Scientist: The target is a DUF6673 domain-containing protein from Clostridium: MIINGVELKDLDILDLEVAEKYEKALKSVENISKKVQGMTIVESIKTQCNVIFKVFNDLFGEGTDKEVFGDKVNLMTCLKAFEELVSQVNTPNSEMKKMLDKYSSNRATRRSKK

The starting binder is a nanobody, numbered sequentially along its chain: QVQLVESGGGVVQTGDSLMLSCTVSGHIFGYNAMGWFRQTPRKQREFVAAIGQFGTFTIYGNSVKGRFTVSRDNAKNMVYLRMNSLKPEDTAVYFCAVAEFSYLNPDRPERYDYWGQGTQVTVSS

Predicted complex (target, then binder):
């Protein structure tokens, strides 16, 4: 997958261990609003970016934050990279899409909801 | 105080296209997702579409996938729903909604913090 212009490995969301890590990552980002309440602008930028750095390192391995973001700590870059990650995990890859299309074609006409 | 106002609803014929707009006013700072839902008198509220802050994350309800497109213009604080190939079954009141930092279950209305008043779309046969 491509994140902030950097190629990373695809995540197998059908693997339980990967799915659990991904769900934990989503919850940590969703908790940011509570975590930064009352912080200065500087503290808020550092806190949010560090949460996102940890997400990438937990999902792709240690050092991934440096691969994707370099030495820059930029809130908009970090938030956009996280959205790109969510988008690409929620979009089936071409092999997964082919398998889902084949399965749906074989069964969907008998299992369609009214 | 955050306010959402839908516009662009109306009466159209089967097969027509229509574009809804949602104008967001007030202070929404930080990261947010926008959603579209629809309501008919006989059914519960149905998820239509959602879009992330930067437009790279989109998701659609099964009944509209391939026909509807959600988009946003952050410079204008607007969200759009382009509805193509409209059917009588698409007749509903359409609502836009905003969620802060929420990517989990964007199809769930309880994930959304602010709601618009709704705009009526009527598709005649």
């Amino acid at each position: 997958m491509i994140i902030n212009g950097v190629e990373l490995k695809d995540l197998d969301i059908l693997d339980l261990e990967v799915a659990e890590k991904y769900e934990k990552a989503l919850k940590s980002v969703e908790n940011i609003s509570k975590k930064v309440q009352g912080m200065t602008i500087v503290e808020s930028i550092k806190t949010q970016c560090n949460v996102i750095f940890k997400v990438f390192n937990d999902l792709f391995g240690e050092g991934t934050d440096k691969e994707v973001f370099g030495d820059k700590v930029n809130l908009m870059t970090c938030l956009k990279a996280f959205e790109e990650l969510v988008s690409q995990v929620n979009t089936p890859n071409s092999e997964m899409k082919k398998m889902l299309d084949k399965y749906s074609s074989n069964r969907a006409t008998r299992r369609s909801k009214k | 105080q955050v306010q959402l106002v839908e516009s662009g609803g109306g009466v159209v014929q089967t097969g027509d296209s229509l574009m809804l707009s949602c104008t967001v006013s007030g202070h929404i700072f930080g990261y947010n997702a926008m959603g579209w839902f629809r309501q008919t008198p006989r059914k519960q509220r149905e998820f239509v579409a959602a879009i992330g802050q930067f437009g790279t994350f989109t998701i659609y309800g099964n009944s509209v996938k391939g026909r509807f497109t959600v988009s946003r213009d952050n410079a204008k604080n607007m969200v759009y729903l382009r509805m193509n190939s409209l059917k009588p079954e698409d007749t509903a009141v359409y609502f836009c909604a905003v969620a802060e930092f929420s990517y989990l279950n964007p199809d769930r209305p309880e994930r959304y913090d602010y709601w618009g008043q709704g705009t009526q779309v009527t598709v005649s046969s």

Colleague: Every structure and outcome here comes from prediction, with no binding measurements behind it.

Scientist: Is the binder mutation glycine 52 to arginine, in CDR2, beneficial, detrimental or neutral?

Colleague: Detrimental, by prediction. Gly52 only grazes the target's Glu83, and with arginine there is no reliable placement of the binder. The opposite charges look attractive, but there may be no room for a long side chain. The starting design remains the running best.

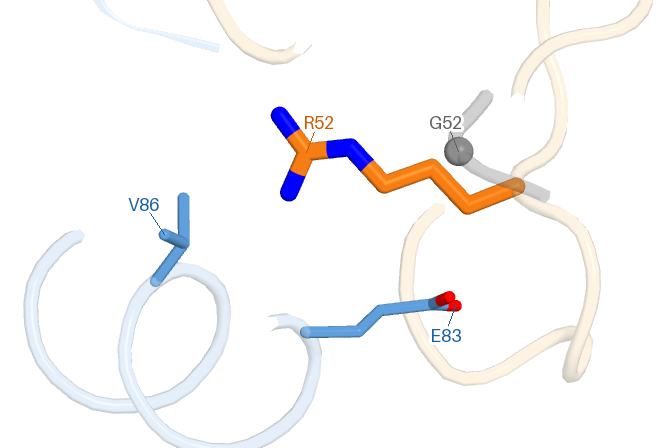
Glycine 52 to arginine near Glu83 and Val86, with the old residue gray, the new one orange and target residues blue. In every panel, a dashed line is a polar contact in that particular model; some don't hold up in repeat predictions, and the text doesn't count them.

Scientist: Does tyrosine 103 to arginine, in CDR3, help or hurt?

Colleague: Neither, in the prediction. Tyr103 lies against the target's Phe82, Glu83 and Val86, hydrogen-bonding to Glu83 and making a backbone hydrogen bond with Glu30. In a shifted pose, arginine keeps only Phe82 and Val86, which suggests those bonds are dispensable. The mutation isn't kept.

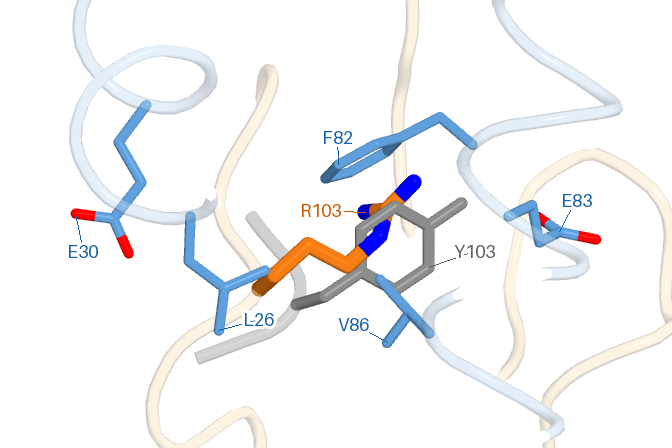
Tyrosine 103 to arginine near the target's Phe82, Glu83 and Val86, with the old binder overlaid on the new pose.

Scientist: Does tyrosine 103 to phenylalanine strengthen the binder's hold?

Colleague: Yes, predicted binding is far stronger, and this becomes the running best. Both hydrogen bonds go, but the ring stays against the target's Phe82, Glu83 and Val86 and adds Val29. This largely nonpolar patch probably prefers a ring without a hydroxyl. The pose also shifts, bringing the binder's Phe29 against the target's Ser44, Ile45 and Leu75.

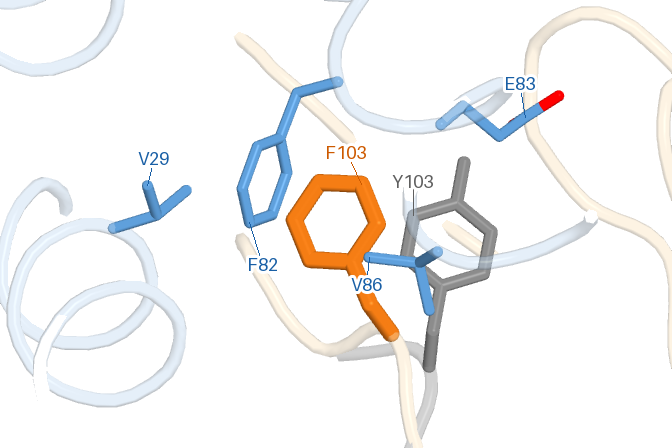
Tyrosine 103 to phenylalanine among the target's Val29, Phe82, Glu83 and Val86, with the old binder overlaid on the new pose.

Scientist: With Phe103 in place, will the phenylalanine 54 to histidine variant bind worse?

Colleague: Yes, far worse, the prediction says. Phe54, in CDR2, rests on the target's Met76, Leu79, Lys80 and Glu83, with a backbone hydrogen bond to Glu83. Histidine yields no dependable pose. Its smaller, polar ring probably suits methionine and leucine poorly.

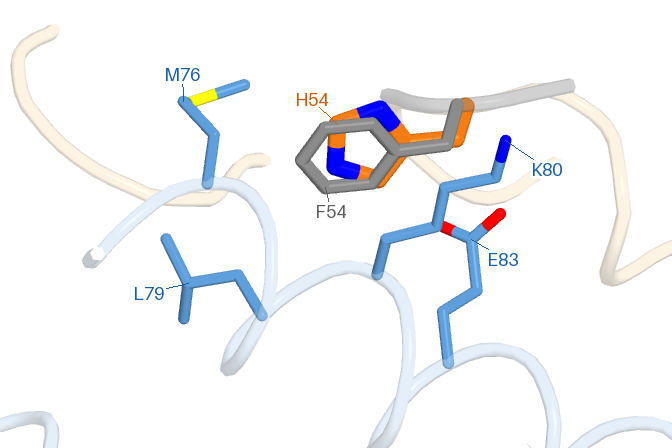
Phenylalanine 54 to histidine beside the target's Met76, Leu79, Lys80 and Glu83.

Scientist: Is binding preserved, improved or reduced by glycine 30 to arginine, in CDR1?

Colleague: Predicted binding is sharply reduced. Gly30 brushes the target's Gln48, Met76 and Leu79, while arginine finds no lasting partner. The binder shifts and gains contacts elsewhere, but its Phe29 leaves the target's Ile41, Ser44 and Ile45. The added bulk may displace the loop.

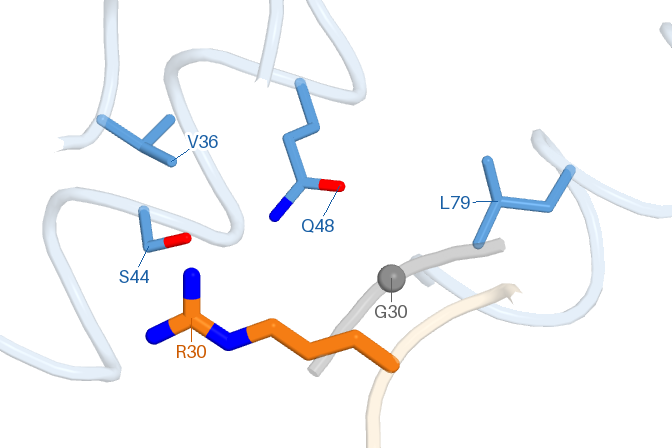
Glycine 30 to arginine, with the target's Val36, Ser44, Gln48 and Leu79.

Scientist: Is the phenylalanine 54 to glutamine variant predicted to be the better binder?

Colleague: No, far worse than the running best. The binder can't be placed with any certainty. A flexible, polar amide presumably can't replace the ring's broad cover over the target's Met76 and Leu79.

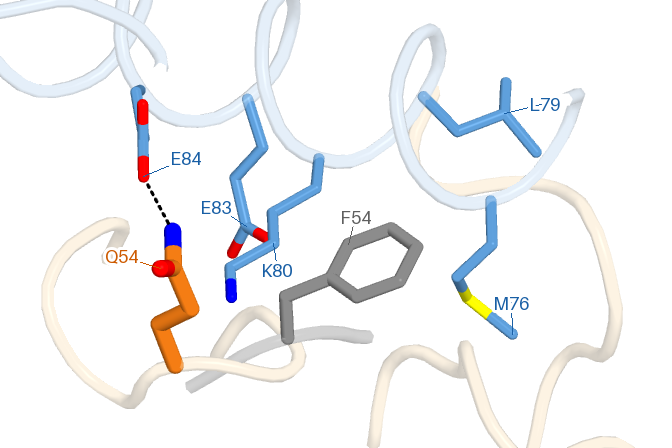
Phenylalanine 54 to glutamine near the target's Met76, Leu79, Lys80 and Glu83.

Scientist: How would you label tyrosine 31 to methionine, in CDR1?

Colleague: Strongly detrimental, as modelled. Tyr31 touches the target's Leu79 and Glu83 and hydrogen-bonds to the latter. Methionine keeps only Leu79, and the binder's Phe29 slips off the target's Ile41, Ser44 and Ile45. Either the ring or its hydroxyl could be what's missed.

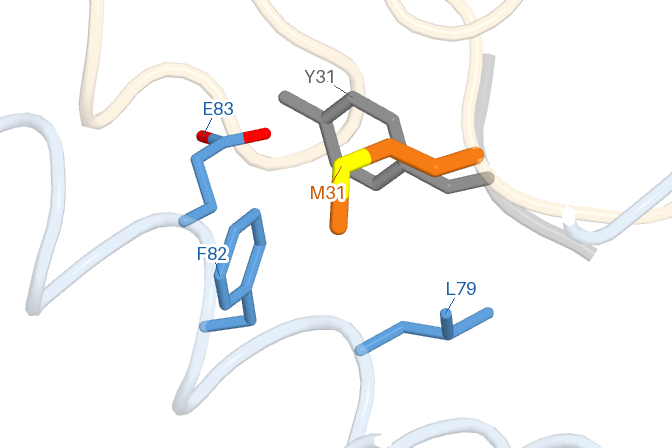
Tyrosine 31 to methionine beside the target's Leu79, Phe82 and Glu83.

Scientist: Does phenylalanine 54 to glutamate hurt or help?

Colleague: It's predicted to hurt badly, leaving no trustworthy pose. The target's Lys80 might seem a partner, but glutamate trades a nonpolar ring for a negative charge near Met76, Leu79 and the like-charged Glu83, probably a poor exchange.

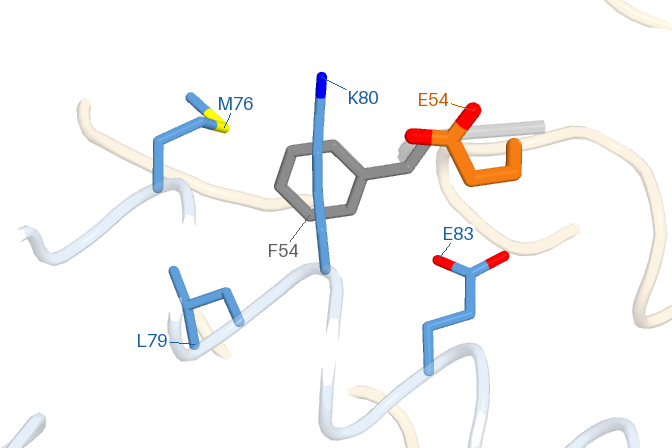
Phenylalanine 54 to glutamate near the target's Met76, Leu79, Lys80 and Glu83.

Scientist: Does phenylalanine 54 to tryptophan tighten the hold?

Colleague: No, predicted binding weakens, though less than with the polar replacements. Tryptophan keeps all of phenylalanine's contacts, but the pose shifts. The binder's Phe29 loses the target's Ser44, and its Asp113 loses a salt bridge to the target's Lys114. I infer that the site likes a hydrophobic ring but fits this larger one less well.

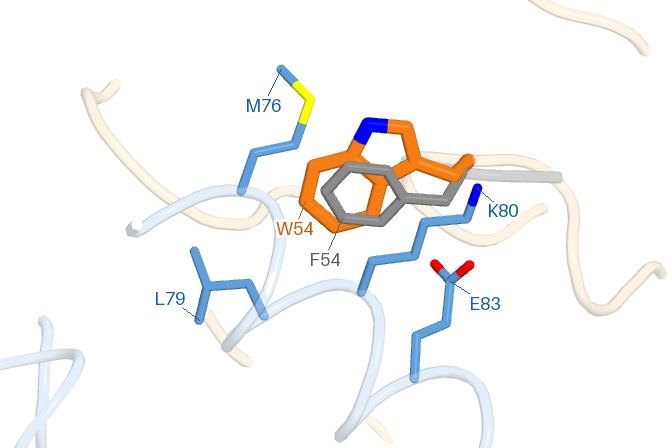
Phenylalanine 54 to tryptophan against the target's Met76, Leu79, Lys80 and Glu83.

Scientist: Is the glycine 30 to lysine variant going to bind worse?

Colleague: Yes, it's expected to be far worse, with no convincing placement. Like arginine, lysine puts a long, charged chain where glycine sits close to the target's Gln48 and Leu79. Size or charge could be responsible.

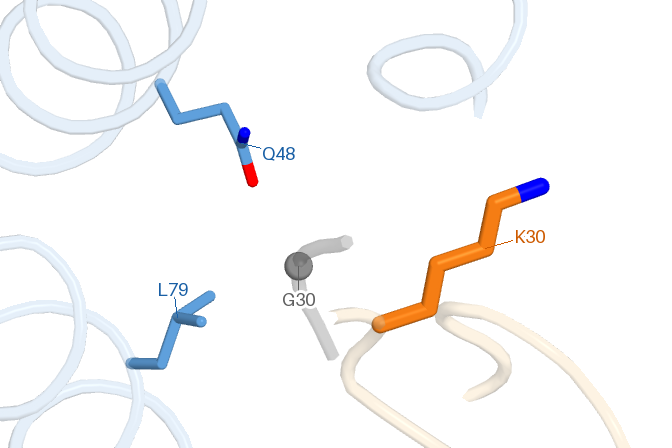
Glycine 30 to lysine near the target's Gln48 and Leu79.

Scientist: Does glutamine 53 to leucine, in CDR2, preserve, improve or reduce binding?

Colleague: It reduces predicted binding. Both residues make the same backbone hydrogen bond with the target's Glu83. As the pose shifts, the binder gains contacts with the target's Ser87 and Lys27 but loses Phe29's contact with Ile45 and Asp113's bridge to Lys114. These exchanges don't clearly explain the drop.

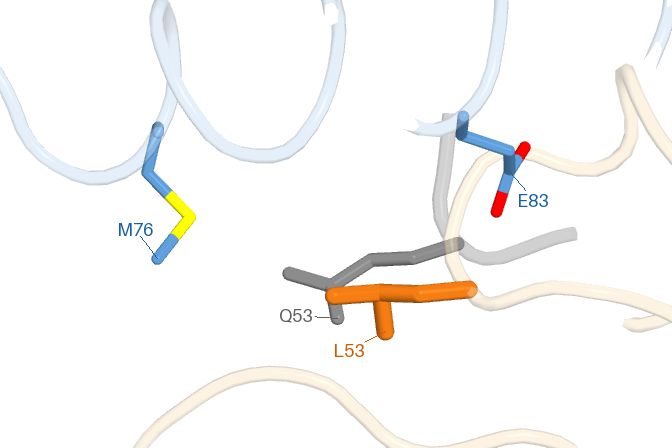
Glutamine 53 to leucine near the target's Met76 and Glu83.

Scientist: Does tyrosine 31 to phenylalanine make the better binder?

Colleague: No, it's predicted far worse. The ring still touches the target's Leu79 and Glu83, but the hydrogen bond to Glu83 is gone, and the binder's Phe29 again leaves Ile41, Ser44 and Ile45. Together with methionine, this points to the hydroxyl as important here, although position 103 does better without one.

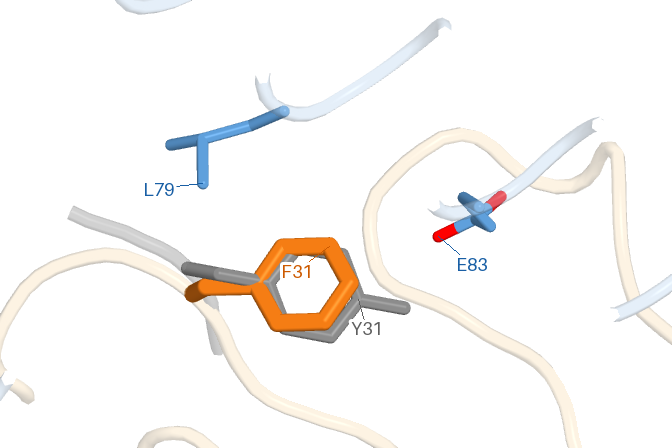
Tyrosine 31 to phenylalanine against the target's Leu79 and Glu83.

Scientist: Which label fits aspartate 113 to proline, in CDR3?

Colleague: Neutral, by prediction, so it isn't kept. Asp113 forms salt bridges with the target's Arg111 and Lys114, while proline makes no consistent contact. Those bridges to the end of the target chain may matter little, or new contacts may compensate, such as a hydrogen bond from the binder's Glu100 to the target's Ser33.

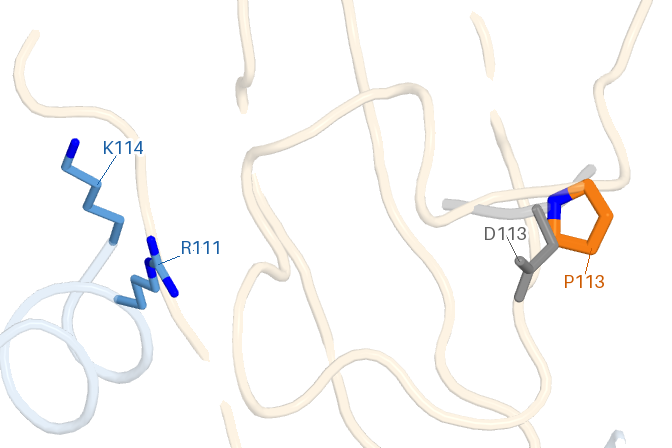
Aspartate 113 to proline, with the target's Arg111 and Lys114.

Scientist: Does glutamine 53 to arginine help or hurt?

Colleague: Neither; predicted binding is about level, and Gln53 stays. The backbone hydrogen bond with the target's Glu83 persists, without a salt bridge to it. The shifted binder loses contacts with the target's Ile41, Ile45 and Lys114 at no evident net cost. Given leucine's result, this position may prefer a polar side chain.

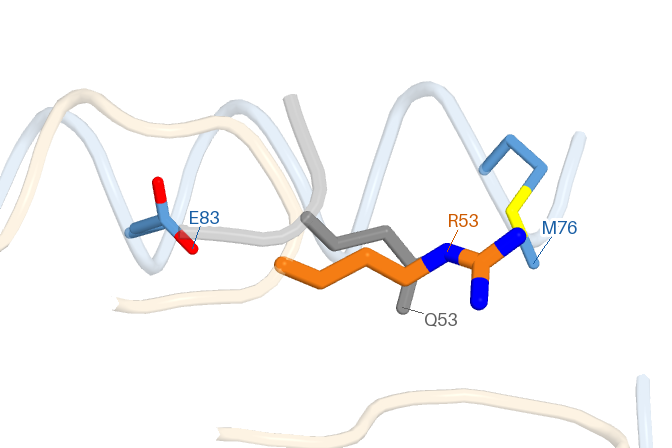
Glutamine 53 to arginine near the target's Met76 and Glu83.

Scientist: Does phenylalanine 29 to leucine, in CDR1, strengthen binding?

Colleague: Yes, predicted binding is stronger, making this the running best. Phe29 touches the target's Ile41, Ser44, Ile45 and Leu75. Leucine keeps only Leu75 but gains a backbone hydrogen bond with Gln48, while the shifted binder loses its bridge to Lys114. The smaller side chain may let the loop settle more favorably.

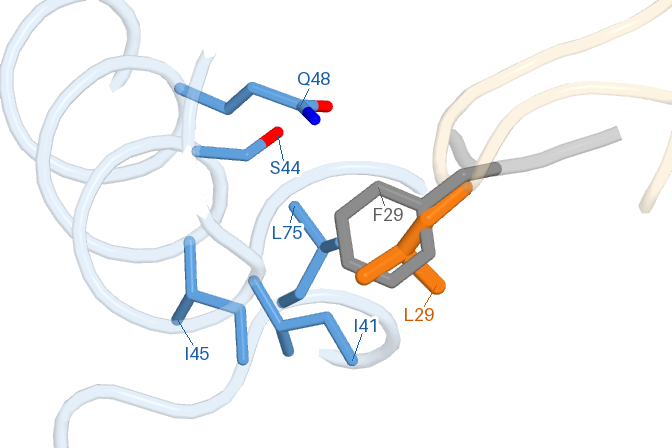
Phenylalanine 29 to leucine among the target's Ile41, Ser44, Ile45, Gln48 and Leu75.

Scientist: With Leu29 carried forward, will the glycine 30 to tryptophan variant bind worse?

Colleague: Yes, far worse, as modelled. Tryptophan reaches the target's Ile41, Gln48 and Leu75, but the binder's Leu29 loses both Gln48 and Leu75, and its Phe101 loses the target's Glu30. Since this uncharged residue fares poorly too, bulk or the loss of glycine's backbone flexibility is the likely problem.

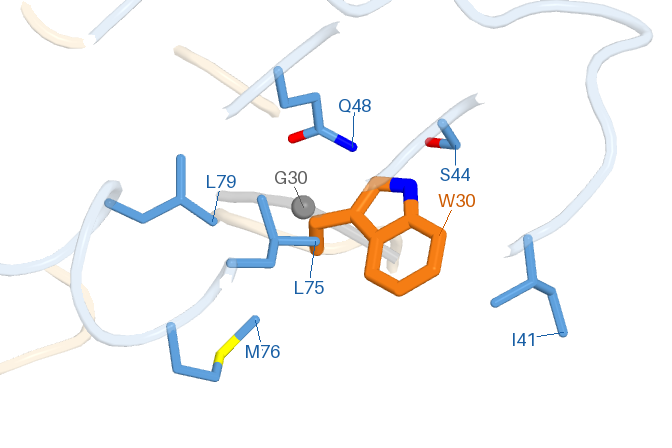
Glycine 30 to tryptophan near the target's Ile41, Gln48, Leu75 and Leu79.

Scientist: Which design is best overall?

Colleague: The one combining tyrosine 103 to phenylalanine with phenylalanine 29 to leucine. It's predicted to bind far better than the start, with moderate confidence in its interface. Its sequence is: QVQLVESGGGVVQTGDSLMLSCTVSGHILGYNAMGWFRQTPRKQREFVAAIGQFGTFTIYGNSVKGRFTVSRDNAKNMVYLRMNSLKPEDTAVYFCAVAEFSFLNPDRPERYDYWGQGTQVTVSS

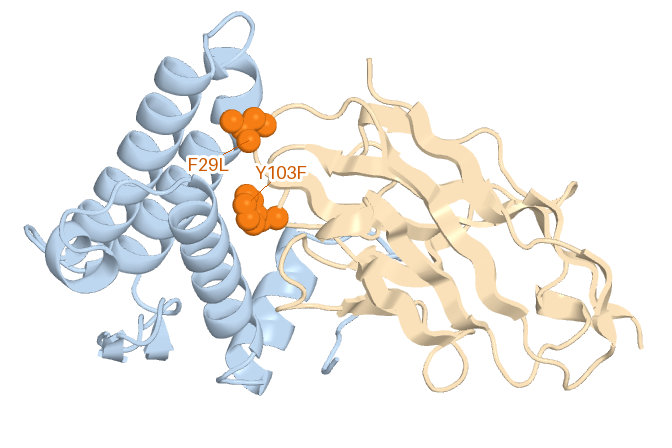
The final complex, with the target pale blue, the binder pale orange, and the changed side chains, Leu29 and Phe103, as orange spheres.

Scientist: So what does this target want from a binder?

Colleague: The predictions favor hydrophobic side chains against its helices and hydrogen bonds around its Glu83. On the binder, that means Phe103 against the target's Val29, Phe82 and Val86, Phe54 over Met76 and Leu79, and Leu29 beside Leu75 and Gln48. Glu83 is held by the binder's Tyr31 and Thr56 and by backbone hydrogen bonds along positions 53 to 56. The binder's Phe101, Leu104 and Arg111 also contact the helix spanning Leu26 to Ser33, though their importance is untested.

The predictions favor keeping glycine at binder positions 30 and 52, and glutamine or arginine at 53. They argue against large residues in place of those glycines, polar or oversized ones at 54, and removing Tyr31's hydroxyl.